A tyrosine on a loop of Gp53 stood out in the site considered here, with an aspartate on one side and a pair of glycines on the other. Nearby helices and strands supplied leucines and tryptophans. Gp53 was the target, and the binder was a nanobody of 119 residues.

Target sequence: MTTIDITTLTTIERSIILYAESCSVDYGGLLEGMRMNDDDLTALRKFQDAGLLSFGRIPAKLLGPLSDFGRKPTYWITFTDDAWQLAHALRRQRAARGSASRTKVDEVLAEREAA

Starting nanobody: EVQLVESGGGLVQAGGSLRLSCAASGFTSSGPYDYWYRQAPGKQRVVVASISSGGSARYSNSVKGRFTISRDNAKNTVYLQMNSLKPEDTAVYYCARFEPTPEEPELHWGQGTQVTVSS

In silico complex, binder last:
Amino acid sequence: MTTIDITTLTTIERSIILYAESCSVDYGGLLEGMRMNDDDLTALRKFQDAGLLSFGRIPAKLLGPLSDFGRKPTYWITFTDDAWQLAHALRRQRAARGSASRTKVDEVLAEREAA
Amino acid sequence: EVQLVESGGGLVQAGGSLRLSCAASGFTSSGPYDYWYRQAPGKQRVVVASISSGGSARYSNSVKGRFTISRDNAKNTVYLQMNSLKPEDTAVYYCARFEPTPEEPELHWGQGTQVTVSS
Repeated sequence: MTTIDITTLTTIERSIILYAESCSVDYGGLLEGMRMNDDDLTALRKFQDAGLLSFGRIPAKLLGPLSDFGRKPTYWITFTDDAWQLAHALRRQRAARGSASRTKVDEVLAEREAA
Repeated sequence: EVQLVESGGGLVQAGGSLRLSCAASGFTSSGPYDYWYRQAPGKQRVVVASISSGGSARYSNSVKGRFTISRDNAKNTVYLQMNSLKPEDTAVYYCARFEPTPEEPELHWGQGTQVTVSS
């Protein structure tokens, strides 16, 4: 990590980078704007300005074609290798802190799935 | 230059099966999102199946249980296995791949392959 120290990331920044990683793995880098607020977008912009990722709004003409039965993505994202390493470092840090951290992650994921 | 090339369409009787292939070339993304769409005569083009790079697949209600989308990453090819075909499945089938770029996100389309299901 050459530009972002993981010890300085806020809870919002940690959460959004892991959400974006999940979307990059499972959904081709397509993010649902309904699940993100202005603080989440500010965090993504910070990561983009640091050169870790690129993201943007999906053009209106592509919103229909890119919709996936029950998902309505409105943003796209592309990770660099450094962003992948940041996400992996966050997972290693949580594993070192024990089961309480894993329980919190499970709760966040369950809440996003229920929304 | 990126390309998507569909094959495997044709004429089949109701109850039959077809396997469509979509060969991709020229793409540099390691995590694409791929789709199958169809356009029946006089209708809008609609998505029938999608698959992520991680293998998560989704289907429209009209094809769920009969169609299976899959990928072979080594061949850079996406498949649509269509079983229990009905006359209502008659359409031009298109594959598509979403490739976001730093400058502009792009959805790439193949030229389409005709599937005709006779009763």

All structures and effects on binding described here were inferred by computation, not observed. Numbering runs sequentially along each chain and follows no antibody scheme.

At the start, the nanobody's first two binding loops, CDR1 and CDR2, met the target from V25 to G28 and around L66 to F69. CDR3 lay against target L30, P59, P65, L66 and W76, while framework residues Y37 and V47 reached target P65 and F69. Each mutant was made from the running best and compared with it.

## Mutant 1: positions 35, 58 and 107

The first mutant combined Y to D at position 35, R to Q at position 58 and L to I at position 107, and the modelled interface deteriorated sharply. Binder Y35 had rested on target L66 and hydrogen-bonded to its backbone. Binder R58 had bonded to target Y27 and lain against D68 and F69, while binder L107 covered target P65 and L66. The mutant could not be placed reliably, so its contacts were unknown and no single mutation could be blamed.

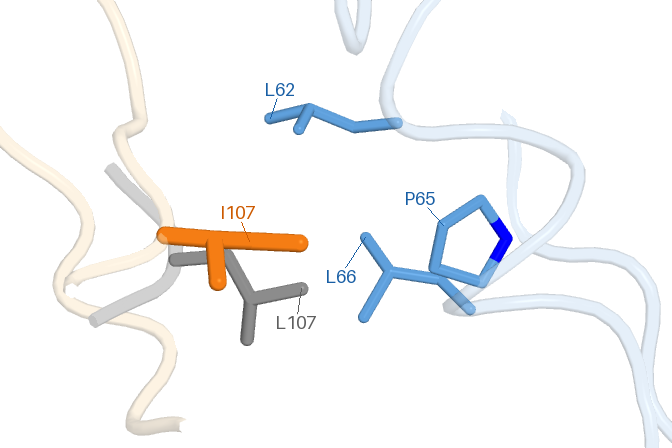
L to I at binder position 107, with the old side chain gray, the new one orange, and target L62, P65 and L66 blue. Each close-up shows one of several predicted models, with close polar atoms joined by dashes; the text goes by what most predictions agree on, which may be fewer bonds.

## Mutant 2: positions 59 and 107

With Y to W at position 59 and L to Y at position 107, the modelled interface again deteriorated greatly. Binder Y59 had only grazed target F69, whereas binder L107 sat against target P65 and L66. A tyrosine may have been too bulky beside that helix, but no dependable structure emerged to support the idea.

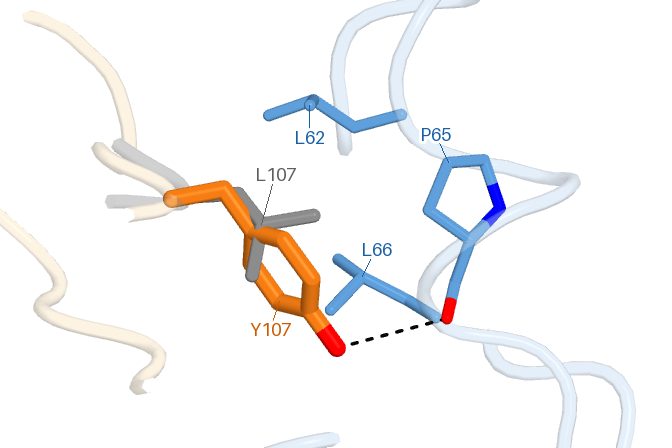
L to Y at binder position 107, beside target L62, P65 and L66.

## Mutant 3: positions 33 and 98

Y to D at position 33 and F to I at position 98 brought a large deterioration of the modelled interface. Binder Y33 had covered target Y27 and G28 and hydrogen-bonded to D68, and binder F98 had nestled among target L30, L66 and W76. The new arrangement was too uncertain to read. Losing both rings probably cost nonpolar contact, and an aspartate may have been repelled by target D26 and D68.

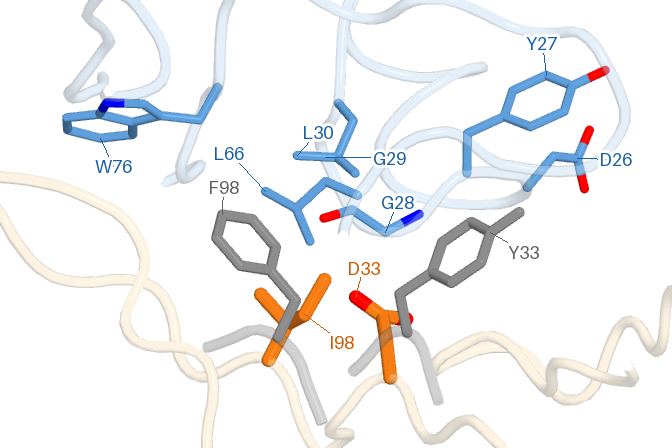
Y to D at binder position 33 and F to I at position 98, with target D26 through L30, L66 and W76.

## Mutant 4: position 31

G to I at position 31 improved the modelled interface. The glycine had scarcely reached target G28, but the isoleucine settled against target S24 and W84. Elsewhere, binder Y33 gained contact with target D26, and binder F98 lost it with target W76. The likely benefit was a branched hydrocarbon covering part of a tryptophan ring, where glycine had no side chain to offer. This mutant became the running best.

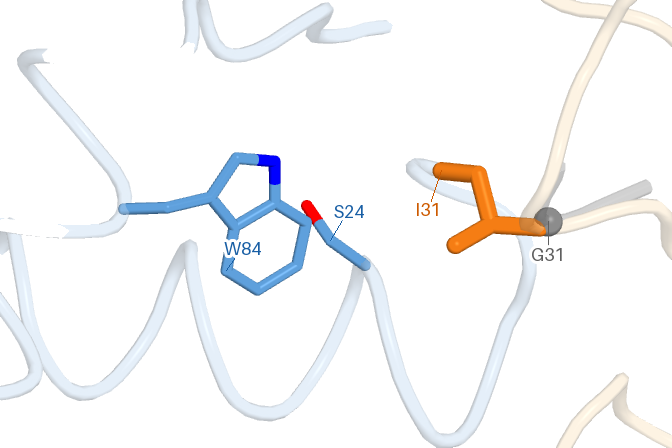
G to I at binder position 31, with target S24 and W84.

## Mutant 5: positions 52 and 59

After S to I at position 52 and Y to A at position 59, the modelled interface deteriorated. Binder S52 had touched target D26, and the isoleucine reached V25 and G28 as well. Binder residue 59 stayed at the fringe of target F69. Binder F98 regained target W76, while binder Y33 lost target D26. These contacts did not clearly explain the setback.

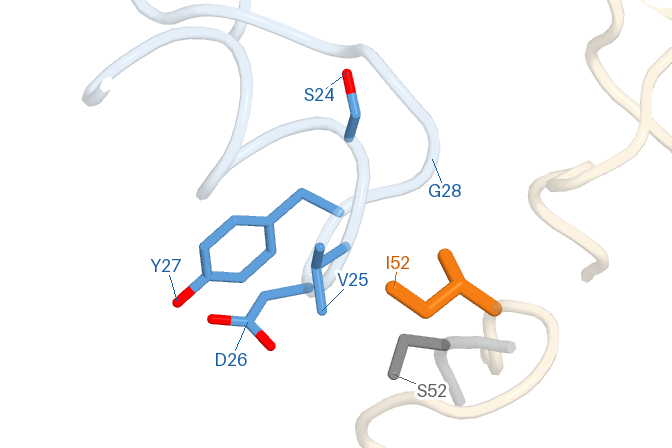
S to I at binder position 52, alongside target S24 through G28.

## Mutant 6: position 33

Y to R at position 33, made alone, caused the modelled interface to deteriorate. The tyrosine had lain across target D26, Y27 and G28. The arginine kept contact with Y27, hydrogen-bonded to the D26 backbone and formed a salt bridge with target D68. Charged groups give up favorable interactions with water on entering an interface, and the new bonds may not have repaid that cost and the lost cover over G28.

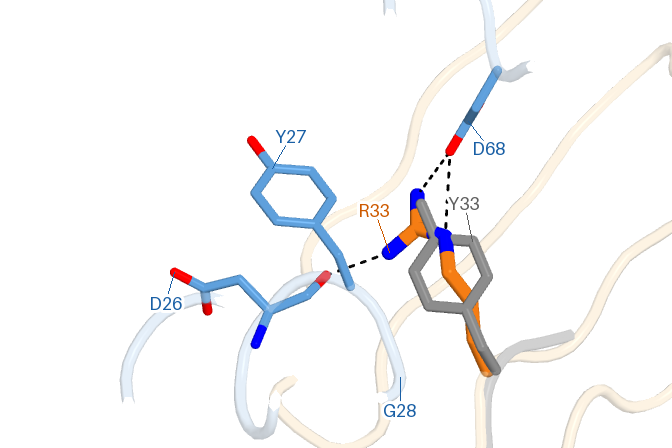
Y to R at binder position 33, with target D26, Y27, G28 and D68.

## Mutant 7: positions 52 and 98

This mutant paired S to F at position 52 with F to H at position 98. The modelled interface deteriorated severely, leaving no trustworthy placement. Binder S52 had sat against target D26, and binder F98 against target L30 and L66. Crowding at position 52 and a more polar ring among the leucines were both plausible causes.

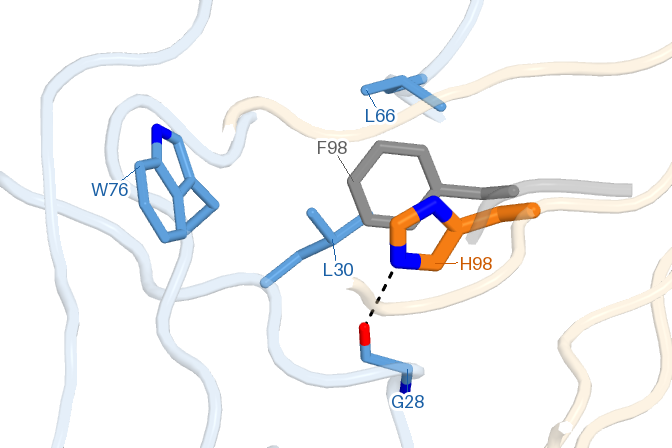
F to H at binder position 98, near target G28, L30, L66 and W76.

## Mutant 8: positions 59, 102 and 105

Y to T at position 59, P to L at position 102 and P to F at position 105 together made the modelled interface deteriorate markedly. Binder residue 59 still only brushed target F69. Binder P102 had skimmed target S54 and W76; the leucine met target T78 and T80, and its backbone bonded to S54. Binder F105 kept the proline's contacts with target P59 and W76 and added L62 and L66.

The backbone of binder T101 also gained a bond to target T78, but binder S50 lost its bond to target D68, and binder F98 left target L66. Prolines restrict a backbone, so removing them may have unsettled CDR3 despite the added contacts.

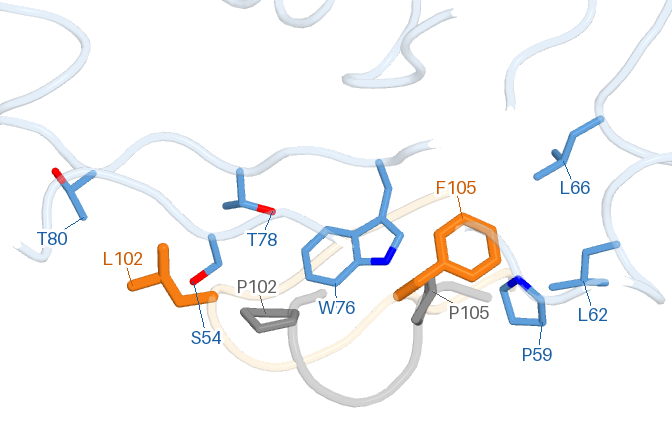
P to F at binder position 105 and P to L at position 102, with target S54, P59, L62, L66, W76, T78 and T80.

## Mutant 9: positions 31 and 33

When I to V at position 31 accompanied Y to S at position 33, the modelled interface deteriorated. The valine held target W84 but no longer reached S24. The serine traded the tyrosine's contact along target D26 to G28 for a hydrogen bond to the G28 backbone. Both side chains shrank, and either loss of buried surface could have mattered.

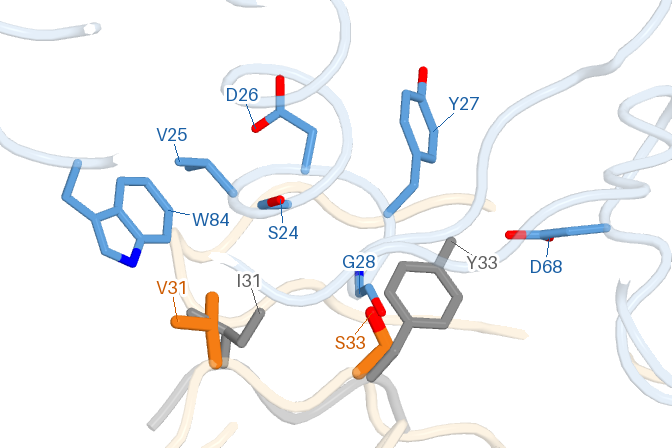
Y to S at binder position 33 and I to V at position 31, with target S24 through G28, D68 and W84.

## Mutant 10: position 30

S to D at position 30 left the modelled interface essentially unchanged. Neither side chain made lasting contact with the target, which fitted the neutral result. The running best kept its serine.

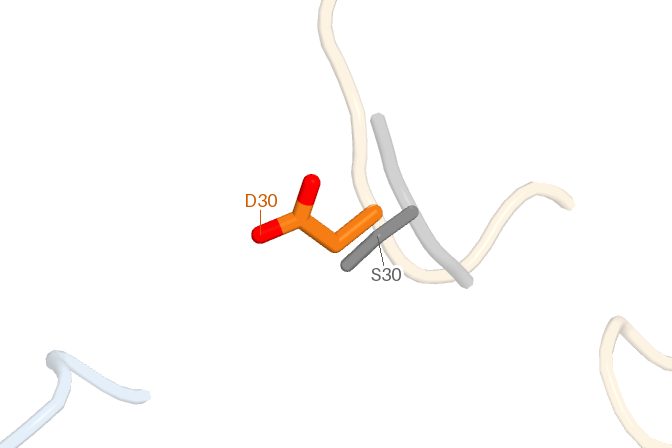
S to D at binder position 30, with no target residue near enough to draw.

## Mutant 11: positions 32, 53 and 56

P to Y at position 32, S to V at position 53 and S to T at position 56 came together, and the modelled interface improved. Binder Y32 lightly touched target G28, where the proline had made no steady contact. Binder residue 53 still only grazed target V25, and binder residue 56 remained without a stable partner. Binder Y33 gained a hydrogen bond to target R71.

The mutated residues' own contacts explained little, so an effect on loop shape was possible. All three mutations were carried forward in the new running best.

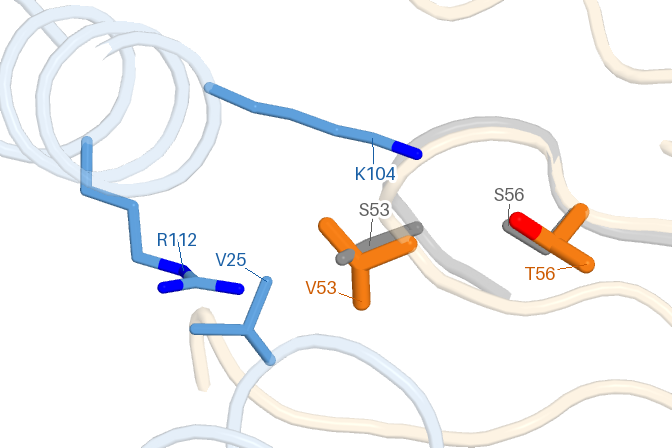
S to V at binder position 53 and S to T at position 56, with the old binder overlaid on the new pose and target V25, K104 and R112 drawn.

## Mutant 12: position 35

With Y to H at position 35, the modelled interface held about level. The tyrosine's contact with target L66 gave way to a faint touch on D68. Binder Y33 lost target D26 and R71 but gained L30. Binder R58 moved away from the like charge of target R71 to lie against Y27 and bond with it. Gains and losses may have cancelled, and the mutation was not kept.

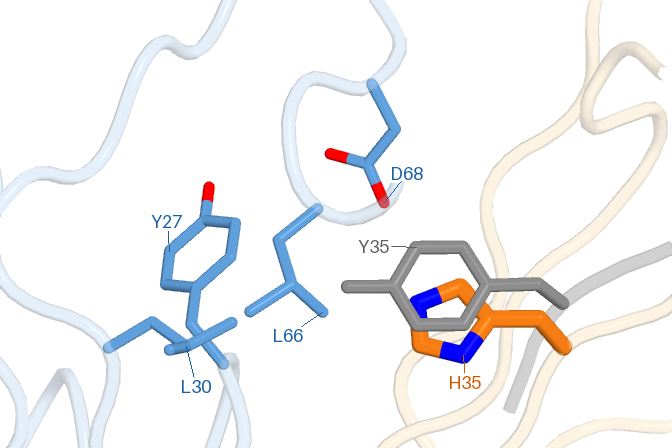
Y to H at binder position 35, among target Y27, L30, L66 and D68.

## Mutant 13: position 32

Y to L at position 32 led to a deterioration of the modelled interface. The slight touch on target G28 vanished, and binder Y33 lost target D26 and R71, while binder R58 shifted from target R71 to Y27. Similar shifts had accompanied no net change in mutant 12, so they were a poor explanation. The tyrosine may instead have helped to shape CDR1.

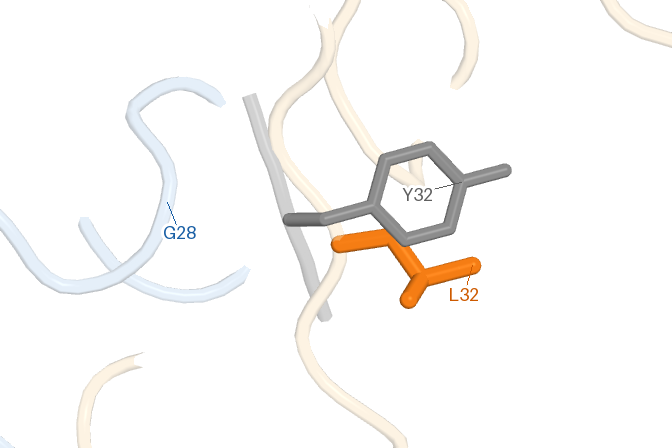
Y to L at binder position 32, near target G28.

## Mutant 14: positions 32 and 33

Y to P at position 32 was combined with Y to R at position 33, and the modelled interface deteriorated steeply. The proline, like the tyrosine before it, just brushed target G28. Binder R33 touched target Y27, bonded to the D26 backbone and paired with D68, but lacked the tyrosine's bond to R71. Binder S52, T56 and R58 picked up contacts, while binder V47 lost target D68 and R58 left target R71. Again a salt bridge accompanied a poorer prediction, although the proline may have shared responsibility.

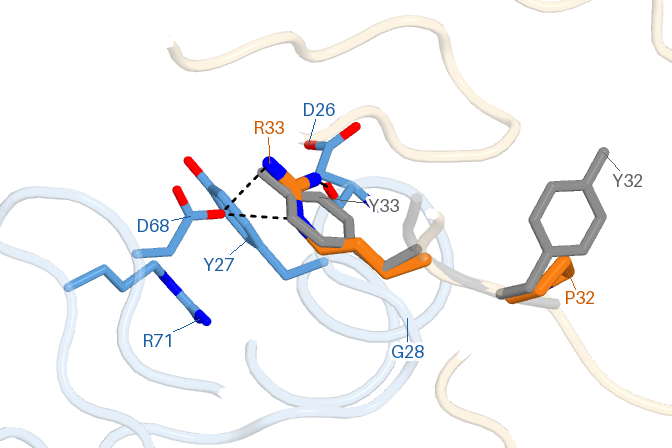
Y to R at binder position 33 and Y to P at position 32, with target D26, Y27, G28, D68 and R71.

## Mutant 15: positions 35 and 98

Following Y to I at position 35 and F to S at position 98, the modelled interface deteriorated heavily. Binder residue 35 lost target L66 and found no replacement. Binder F98 had covered target G28, L30 and L66, whereas the serine hardly reached the leucines. Binder E104 gained target P59, and binder Y33 lost target D26 and R71. Uncovering the leucines was a likely cause, though the mutations' shares could not be separated.

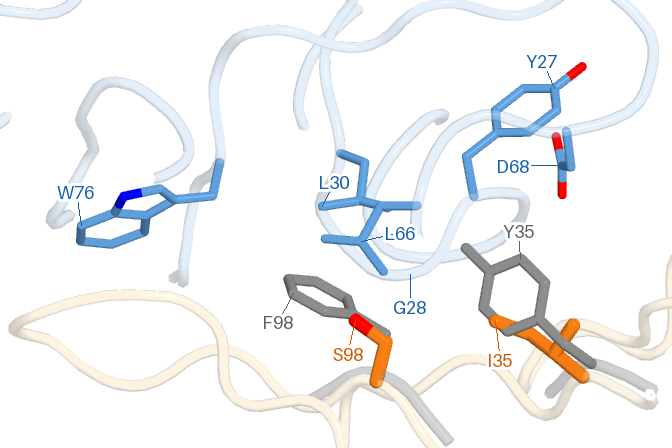
F to S at binder position 98 and Y to I at position 35, with target Y27, G28, L30, L66, D68 and W76.

## Mutant 16: positions 30 and 33

S to D at position 30 together with Y to I at position 33 improved the modelled interface. Binder residue 30, previously without a partner, now hydrogen-bonded to target W84, presumably through the ring NH. Binder I33 lay on target Y27 and G28, giving up the tyrosine's contacts with D26 and R71. Binder I31 gained target T78, binder R58 exchanged target R71 for Y27, and binder S60 lost target F69.

A compact nonpolar side chain may have suited this target loop. However, the aspartate, neutral on an earlier background, now made a bond of its own, so neither mutation earned sole credit. Both were kept.

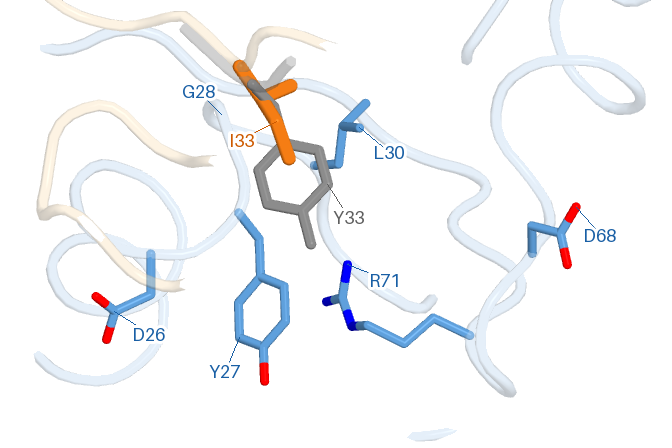
Y to I at binder position 33, with target D26, Y27, G28, L30, D68 and R71.

## What the predictions favored

Mutant 16 was the best design overall, with a modelled interface greatly improved over the start, although predicted with only moderate confidence. It differed from the starting nanobody in carrying D30, I31, Y32, I33, V53 and T56.

Final nanobody: EVQLVESGGGLVQAGGSLRLSCAASGFTSDIYIDYWYRQAPGKQRVVVASISVGGTARYSNSVKGRFTISRDNAKNTVYLQMNSLKPEDTAVYYCARFEPTPEEPELHWGQGTQVTVSS

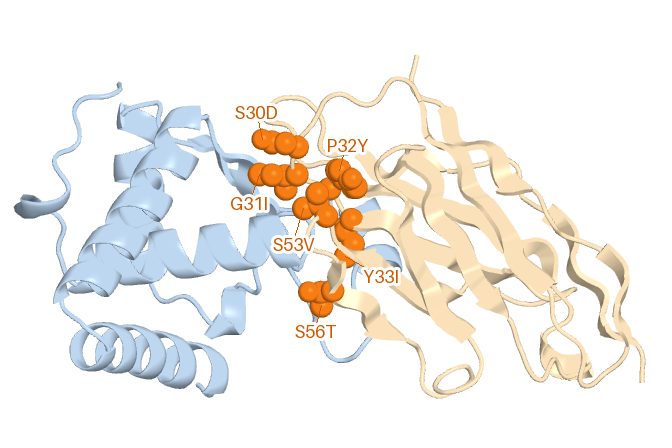
The whole final complex, with the target pale blue, the binder pale orange and side chains that differ from the start as orange spheres.

In CDR1, the predictions most clearly favored a branched nonpolar side chain at position 31, against target S24 and W84. They preferred tyrosine to leucine at binder position 32. At binder position 33 they favored an uncharged side chain large enough to cover target Y27 and G28, with isoleucine doing best when paired with a hydrogen-bonding aspartate at position 30.

In CDR2, the favored design used small residues, S52, G54 and T56, to hydrogen-bond along target V25 and D26. Binder V53 rested on target V25, and binder R58 bonded to target Y27. Binder F98, P100, P102, P105 and L107 covered the largely nonpolar target surface around L30, P59, P65, L66, W76 and T78. Binder Y35, Y37 and V47 completed the contact along target P65 to F69, with histidine tolerated at position 35.

The predictions argued against arginine at binder position 33, even with a salt bridge. Evidence from combined mutations also discouraged small polar residues there, bulk at position 52, and replacement of binder F98, L107 or the prolines at 102 and 105. Overall they favored close nonpolar cover edged by hydrogen bonds, and added contacts alone did not ensure better predicted binding.